# Side chains at the interface of a minibinder for Immunity protein 10

The target is Immunity protein 10 from Actinomycetes.

Target sequence: MTIKFTAQVVGVEELPDEETLLAGVAEHEDGSGLSLTFMCGLYEPDEQDTALGMDSYCLVTPDQGTAYGGVSEATLQDGVLRVVVAEHDLEALKLDETDIEAGLAVDNESVEQLRRGLRRILAYGRLDARPAIIRL

Starting binder: MKKGESKKFKAIVEDPDGKKFKVKATVKLAIFGIFIVSAPKGSTALIKKDDFEKNLVEEYDGKNVYDIEDSNGIKVLLKQIQ

Co-folded model of the target and the binder:
């Protein structure tokens, strides 16, 4: 089973004051409906981040689903973002299925900005949190 | 709150052991209805705007008070200071 939606919006946002990089896809700009948002710090995790389990990228889903790490696959091909999450993170992510596919109804430059943002985010932090399959 | 806007809070943080400390925290609206909650020399946390607003416990003199518990048992009382 796969969660499928059409993303009408792509966002990549670097927030220096918050020392945070965000990238994601959503049905609507205000975050209503389905969305996938990825986050990482702008600097390497410190000891506090590690102690809190925040020493990796974070995935945010609807209904306040959040998990640090846990993406096993991230593929962006032919205007479709495919994300697979670990089964043990389903409860934390408030998801019923591990496989998510977002068709990107945006221009090619936005897709390329998303690709670059995801490459940075998914490589952030603990090496063992990096997806086993990355085709970005 | 509009995207890119932020509000300042005094936060009382209680860890699972019951220890409390005070920090100043900023809540900023980012993309897709996400609030970024950050503090100086502290870690950054993300929460959806709609879920954040459900934690409103008091409104006094135009200032909001939120009471939030995360999945790890960390409790945060946020008092808006504008």
């Amino acid at each position: 089973m796969t969660i499928k939606f059409t993303a009408q919006v792509v966002g990549v946002e670097e927030l220096p004051d918050e020392e945070t990089l965000l990238a994601g896809v959503a049905e609507h700009e205000d975050g209503s409906g389905l969305s996938l948002t990825f986050m990482c710090g702008l600097y390497e995790p410190d000891e506090q981040d590690t102690a809190l389990g925040m020493d990796s990228y974070c995935l945010v889903t609807p209904d306040q689903g959040t998990a640090y790490g846990g993406v096993s696959e991230a593929t962006l091909q032919d205007g479709v973002l495919r994300v697979v999450v670990a089964e043990h993170d389903l409860e934390a992510l408030k998801l019923d299925e591990t496989d998510i596919e977002a068709g990107l109804a945006v221009d090619n430059e936005s897709v390329e900005q998303l690709r670059r943002g995801l490459r940075r985010i998914l490589a952030y932090g603990r090496l063992d949190a990096r997806p086993a399959i990355i085709r970005l | 709150m509009k995207k890119g806007e932020s509000k300042k809070f005094k936060a009382i943080v209680e860890d699972p052991d019951g220890k409390k400390f005070k920090v100043k925290a900023t809540v900023k609206l980012a993309i897709f209805g996400i609030f970024i909650v950050s503090a100086p020399k502290g870690s950054t946390a993300l929460i959806k705007k709609d879920d954040f607003e459900k934690n409103l416990v008091e409104e006094y003199d135009g200032k909001n008070v939120y009471d939030i518990e995360d999945s790890n048992g960390i409790k945060v009382l946020l008092k808006q200071i504008q």

Every structure and binding outcome here is a model's prediction, and none has been measured experimentally.

## The acidic patch and the rim

The first candidate combines D15S and T44K. Binder D15 has no steady partner, while T44 hydrogen-bonds to the backbone of target E18. The result is a large predicted gain. K44 keeps that bond, forms a salt bridge with target E19, lies against M39 and makes a backbone hydrogen bond to Y68. S15 only grazes target A51 and L52. Charge pairing is the likeliest explanation, though neither substitution is tested alone. Both enter the baseline.

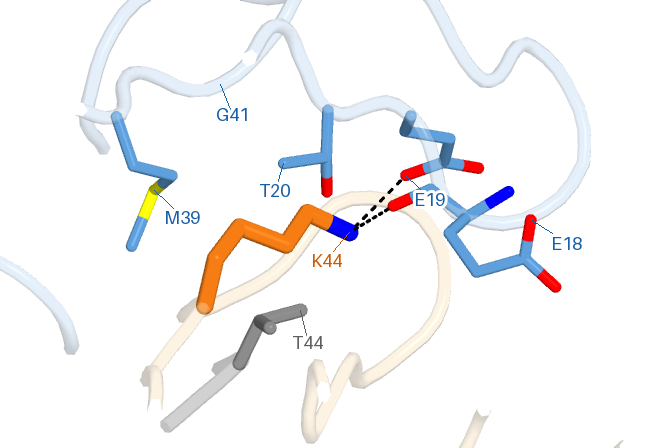
T44K beside target E18, E19 and M39, with the old side chain gray, the new one orange and target residues blue. In every panel, a dashed line is a polar contact in that particular model; the text follows the consensus of the predictions, so the two can differ.

K3H alters a binder loop lysine that now forms a salt bridge with target E13. It is predicted to be deleterious, so K3 stays. Histidine still hydrogen-bonds to E13, but being shorter and mostly uncharged, it probably offers the carboxylate less.

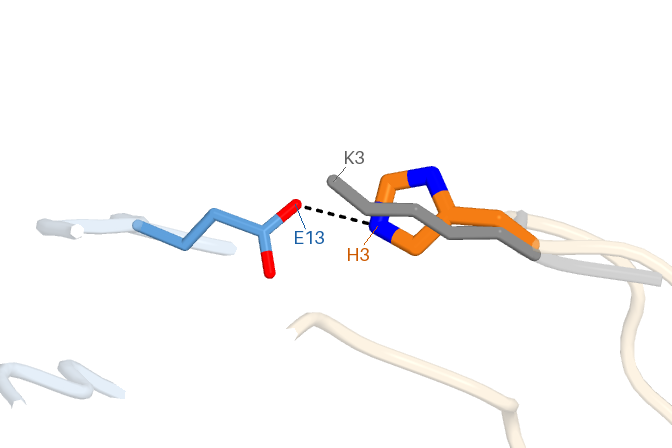
K3H next to target E13.

V23L enlarges a binder side chain that just brushes target Q48. The model finds it neutral, and the baseline keeps valine. Leucine makes the same glancing contact, suggesting that the extra carbon finds little to cover.

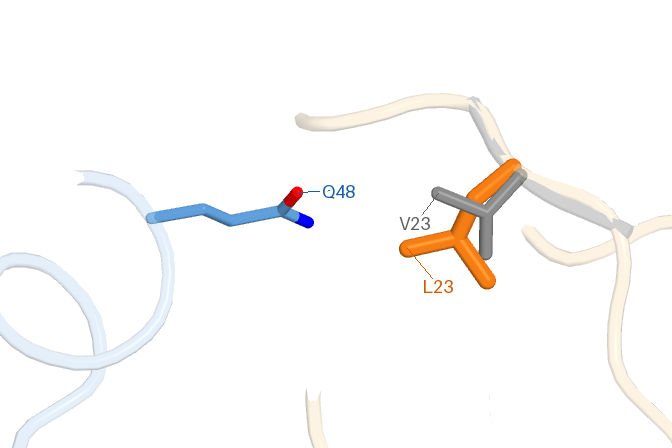
V23L near target Q48.

## Strands and loops across the target's face

I31Y and S38Y come together. Binder I31 rests on target G11, E13 and L22, and S38 hydrogen-bonds to the backbone of target E18. This candidate is far less likely to bind, by the model, and is dropped. Y31 lies against target V9 instead, Y38 only skims target Q48 and M54, and binder K3 loses its salt bridge. One or both rings may be too bulky for the original fit.

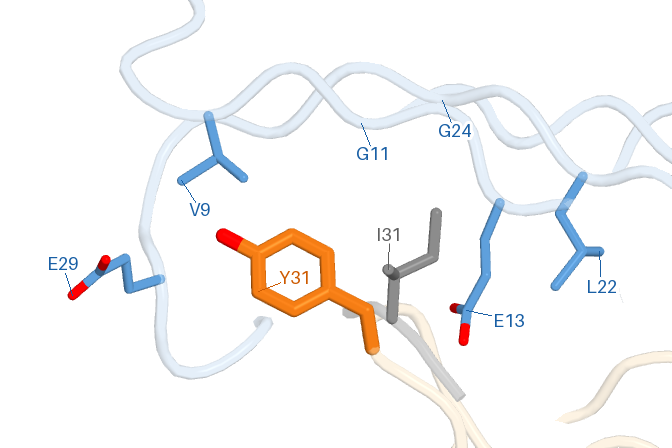
I31Y among target V9, G11, E13 and L22.

The next candidate pairs V23S, at the light contact with target Q48, with S71R. Binder S71 sits against target A92 and hydrogen-bonds to the backbones of T66 and A92. A large predicted loss follows, and neither is kept. R71 bonds to T66 but leaves A92, S23 has no steady partner, and binder V13 and F21 come away from target L52. Arginine probably cannot fit where serine tucks against the backbone, although V23S may contribute.

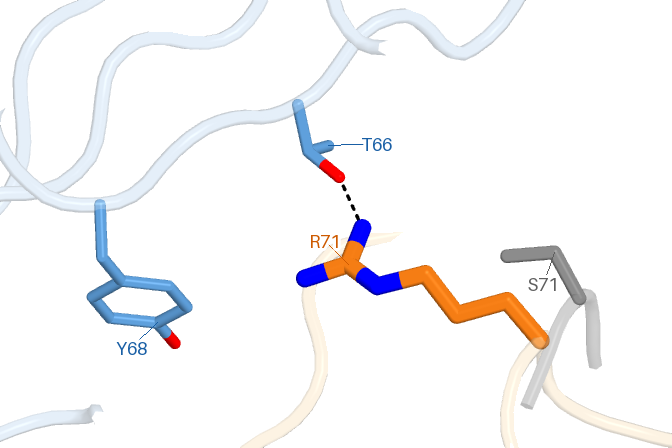
S71R by target T66 and Y68, with the old binder laid onto the new pose.

V13M and K41I change separate patches. Binder V13 touches target L52, while K41 lies along target Y43, hydrogen-bonds to it and makes a backbone bond to E19. The pair is predicted to destabilize the complex and is set aside. M13 still meets L52, and I41 retains the backbone bond but loses Y43. Isoleucine's lack of a long, polar-tipped chain may matter, but the methionine's effect cannot be separated out.

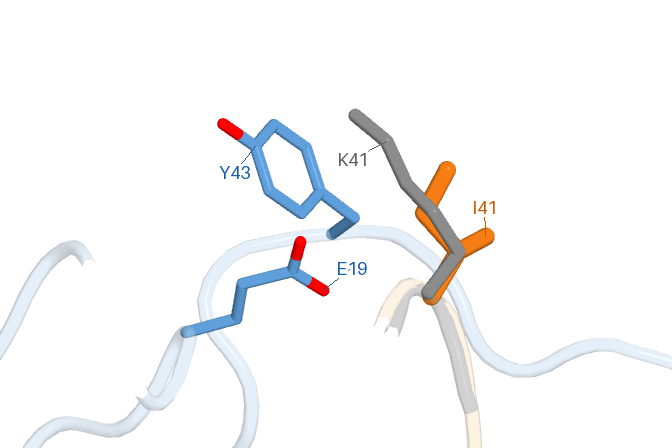
K41I with target E19 and Y43.

K41R changes that same partner of target Y43, together with G42A at a binder glycine lightly touching target E19 and D49. The prediction is a loss, leaving the baseline unchanged. R41 lies on Y43 without either of lysine's hydrogen bonds, and A42 grazes target residues including Y43, P45 and D49. The larger guanidinium or the added methyl may disturb a close-fitting turn.

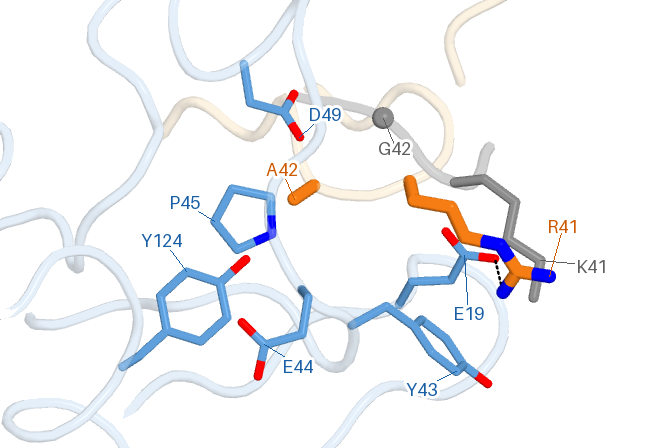
K41R and G42A near target E19, Y43, P45 and D49.

I36V trims a binder strand residue that contacts target L15, E18, T20 and L22. It is predicted to be beneficial and joins the baseline. Valine retains only T20 and L22, while binder S43 gains a backbone hydrogen bond to target D49. The smaller side chain may let the sheet settle better, though the local contacts alone do not explain the gain.

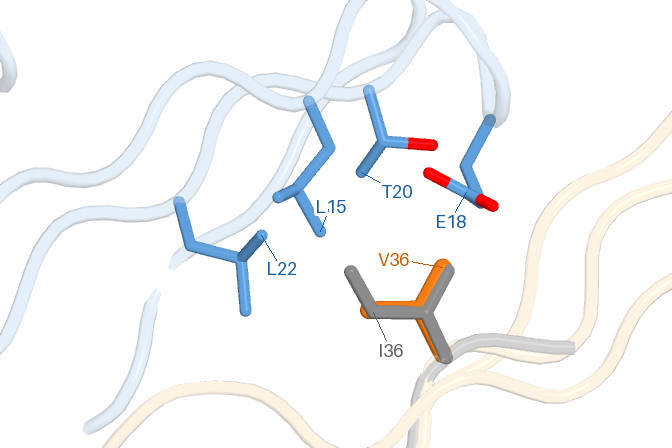
I36V facing target L15, E18, T20 and L22.

## Around target Q64 and T66

D51Y puts a ring on the binder's helix, where aspartate leans against target Q64. Predicted binding hardly changes, and D51 stays. Tyrosine also leans on Q64, so its larger surface apparently adds little.

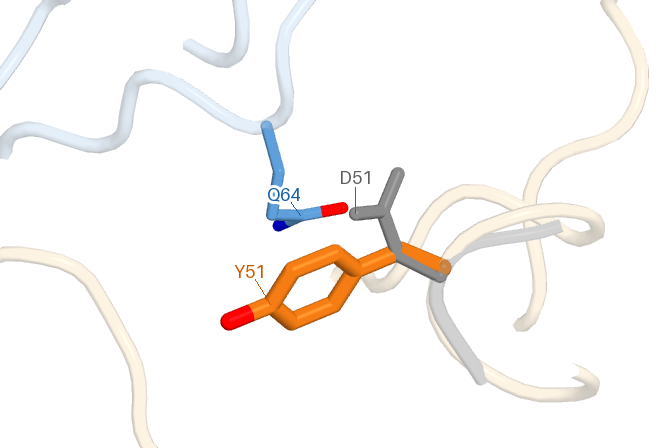
D51Y against target Q64.

N72G removes the side chain of a binder loop residue that hydrogen-bonds to the backbone of target T66. The model predicts a strongly destabilized complex, so asparagine is retained. G72 makes no steady contact, and more distant contacts go too, including binder K41 with target Y43 and binder K48 with target V60. Glycine may loosen the loop, which could cost more than the hydrogen bond itself.

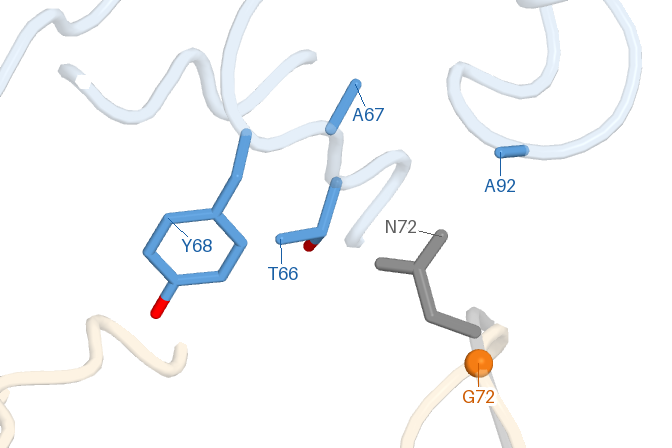
N72G near target T66, A67, Y68 and A92.

D51N takes the charge off the binder aspartate beside target Q64. This is predicted to be neutral and is not carried forward. Asparagine holds the same contact, which suggests that the charge is dispensable.

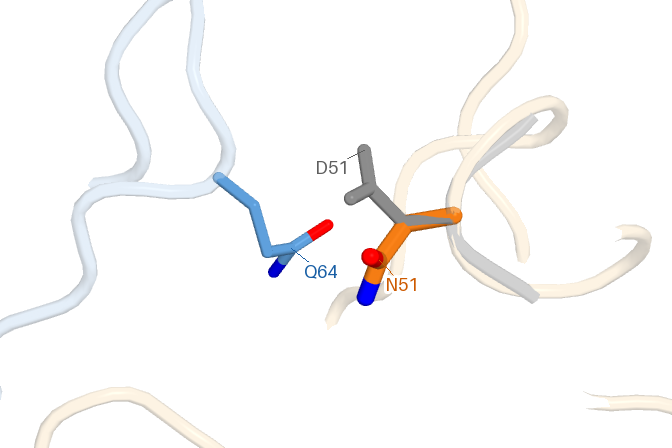
D51N beside target Q64.

D51Q replaces that aspartate with a longer amide at the target Q64 contact. By the model, it is about as likely to bind as the baseline, which stands. Glutamine also touches Q64. With a ring and both amides tolerated, this position seems to ask little of its side chain.

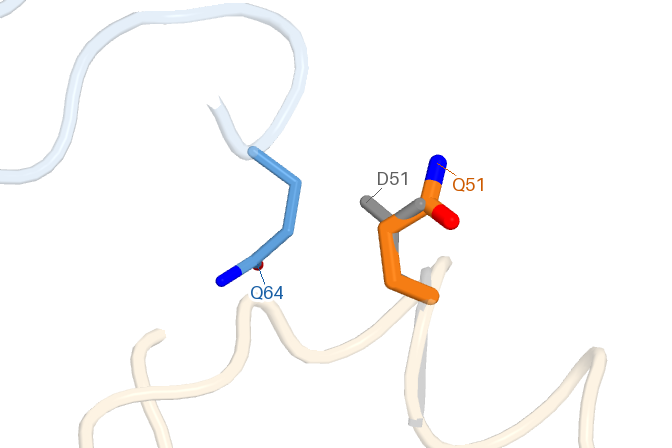
D51Q alongside target Q64.

D70L changes a binder strand aspartate with no steady target contact. The substitution is predicted to stabilize the complex and becomes part of the baseline. Leucine only brushes target Q64 and T66, but binder S15, F21 and I34 gain contacts with target L52, A51 and V60, respectively. Removing a negative charge near an acidic target may help, as may leucine's greater preference for strands. Binder N72 loses its bond to target T66 here, so that bond alone probably does not explain N72G.

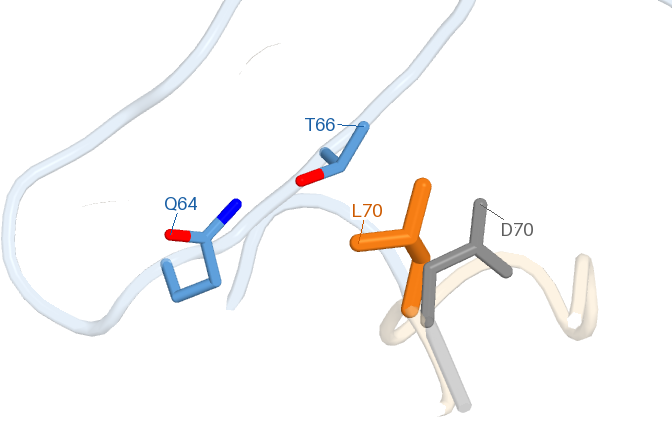
D70L near target Q64 and T66.

## Along the target strand from V9 to E13

I31K puts a charge where the binder's isoleucine covers target G11, E13 and L22 and makes a backbone hydrogen bond to E13. The predicted effect is neutral, and I31 remains. Lysine preserves the backbone bond and lies along E13, while binder F32 takes over G11. Nearness to the glutamate may offset the lost hydrophobic contact.

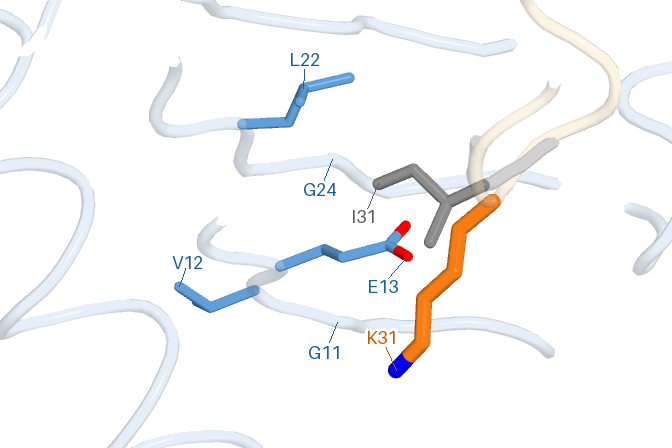
I31K among target G11, E13 and L22.

I31Q replaces the same isoleucine, this time with S15V, where the binder's serine touches target L52. Together they are predicted to be deleterious, and neither is adopted. Q31 keeps only the backbone bond to target E13. V15 still meets L52, but binder F21 leaves target Q48 and A51. Glutamine may give up packing without lysine's compensating charge, or valine may displace F21.

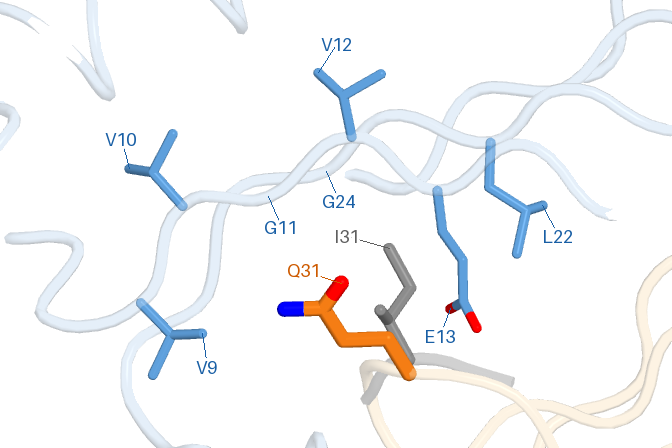
I31Q beside target V9 through E13, L22 and G24.

F32K swaps out a binder loop ring that lies across target V9, G24, V25 and A26. The model rates this candidate less likely to bind, so phenylalanine stays. K32 holds on to V9 and forms a salt bridge with target E29 but abandons the other residues. The ion pair apparently cannot repay the loss of a flat ring on this nonpolar surface.

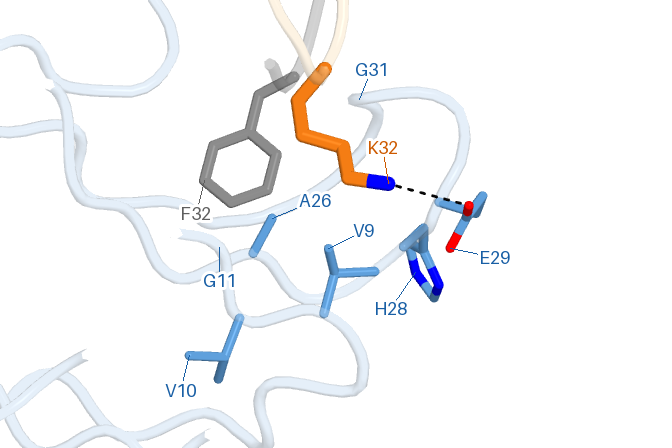
F32K with target V9, A26 and E29.

## The binder's S71 loop and central strand

S71L replaces the binder serine that now hydrogen-bonds to the backbones of target Q64, T66 and A92. The predicted loss is large, and the baseline is unchanged. Leucine rests on target T66 and Y68 without those bonds, and binder V13 and S15 lose target L52. Echoing the arginine candidate, this single substitution suggests that the site needs a small hydrogen-bonding residue.

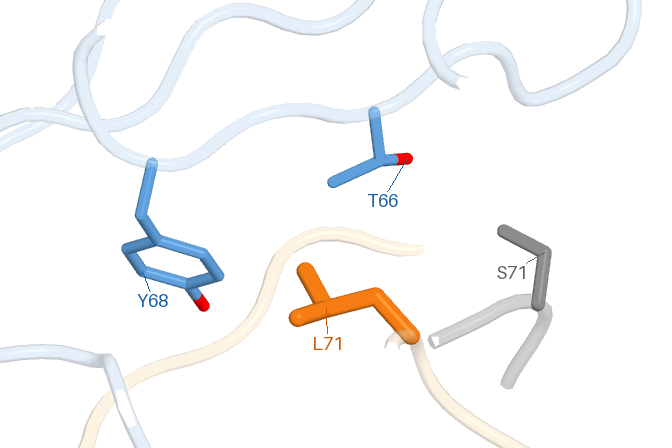
S71L by target T66 and Y68, with the old binder superposed on the new pose.

S15L comes with L46P. Binder S15 touches target L52, while L46 nestles among target L22, T37, M39 and V60 and makes a backbone hydrogen bond to Q64. The combination is predicted to be deleterious and is not kept. Binder L15 still reaches L52, and P46 meets target M39, C58 and V60 but loses L22, T37 and the backbone bond. Proline has no amide hydrogen and suits strands poorly, making it the likelier cause, though S15L is not tested alone.

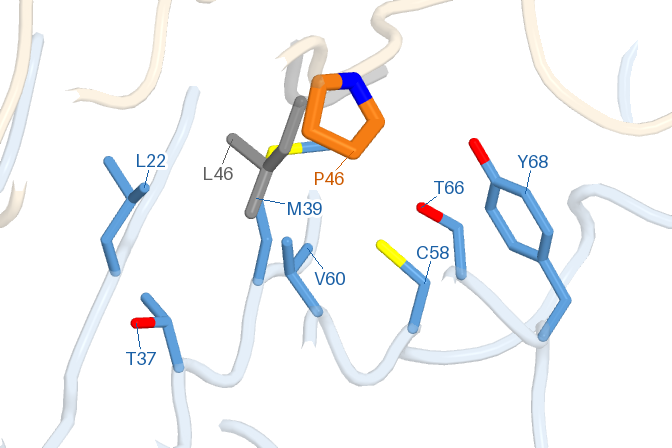
L46P among target L22, T37, M39, C58 and V60.

## The interface as a whole

The best design carries D15S, I36V, T44K and D70L. The model places it confidently and rates it far more likely to bind than the start.

Final binder: MKKGESKKFKAIVESPDGKKFKVKATVKLAIFGIFVVSAPKGSKALIKKDDFEKNLVEEYDGKNVYDIELSNGIKVLLKQIQ

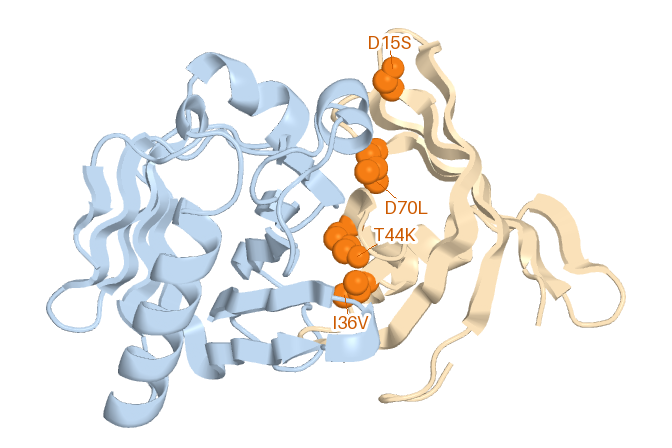
The final complex, with the target pale blue, the binder pale orange and side chains that differ from the start as orange spheres.

The predictions favor a binder that covers the target's sheet with nonpolar side chains: a ring at binder position 32, isoleucine at 34, a compact valine at 36 and probably leucine at 46. Around these, binder lysines 3, 28 and 44 pair with target E13, E18 and E19, respectively, and binder K41 lies along target Y43. Positions 28 and 34 are never varied, and 41 and 44 change only alongside other substitutions, so their preferences are less certain.

Near target T66, the model strongly favors keeping binder S71 and N72, and prefers leucine to aspartate at 70. Binder position 51 is permissive, 23 accepts valine or leucine, and 31 accepts isoleucine or lysine. The predictions argue against bulk at 71, glycine at 72, lysine at 32 and histidine at 3. On the weaker evidence of paired substitutions, they also disfavor tyrosines at 31 and 38, replacing K41, and proline at 46.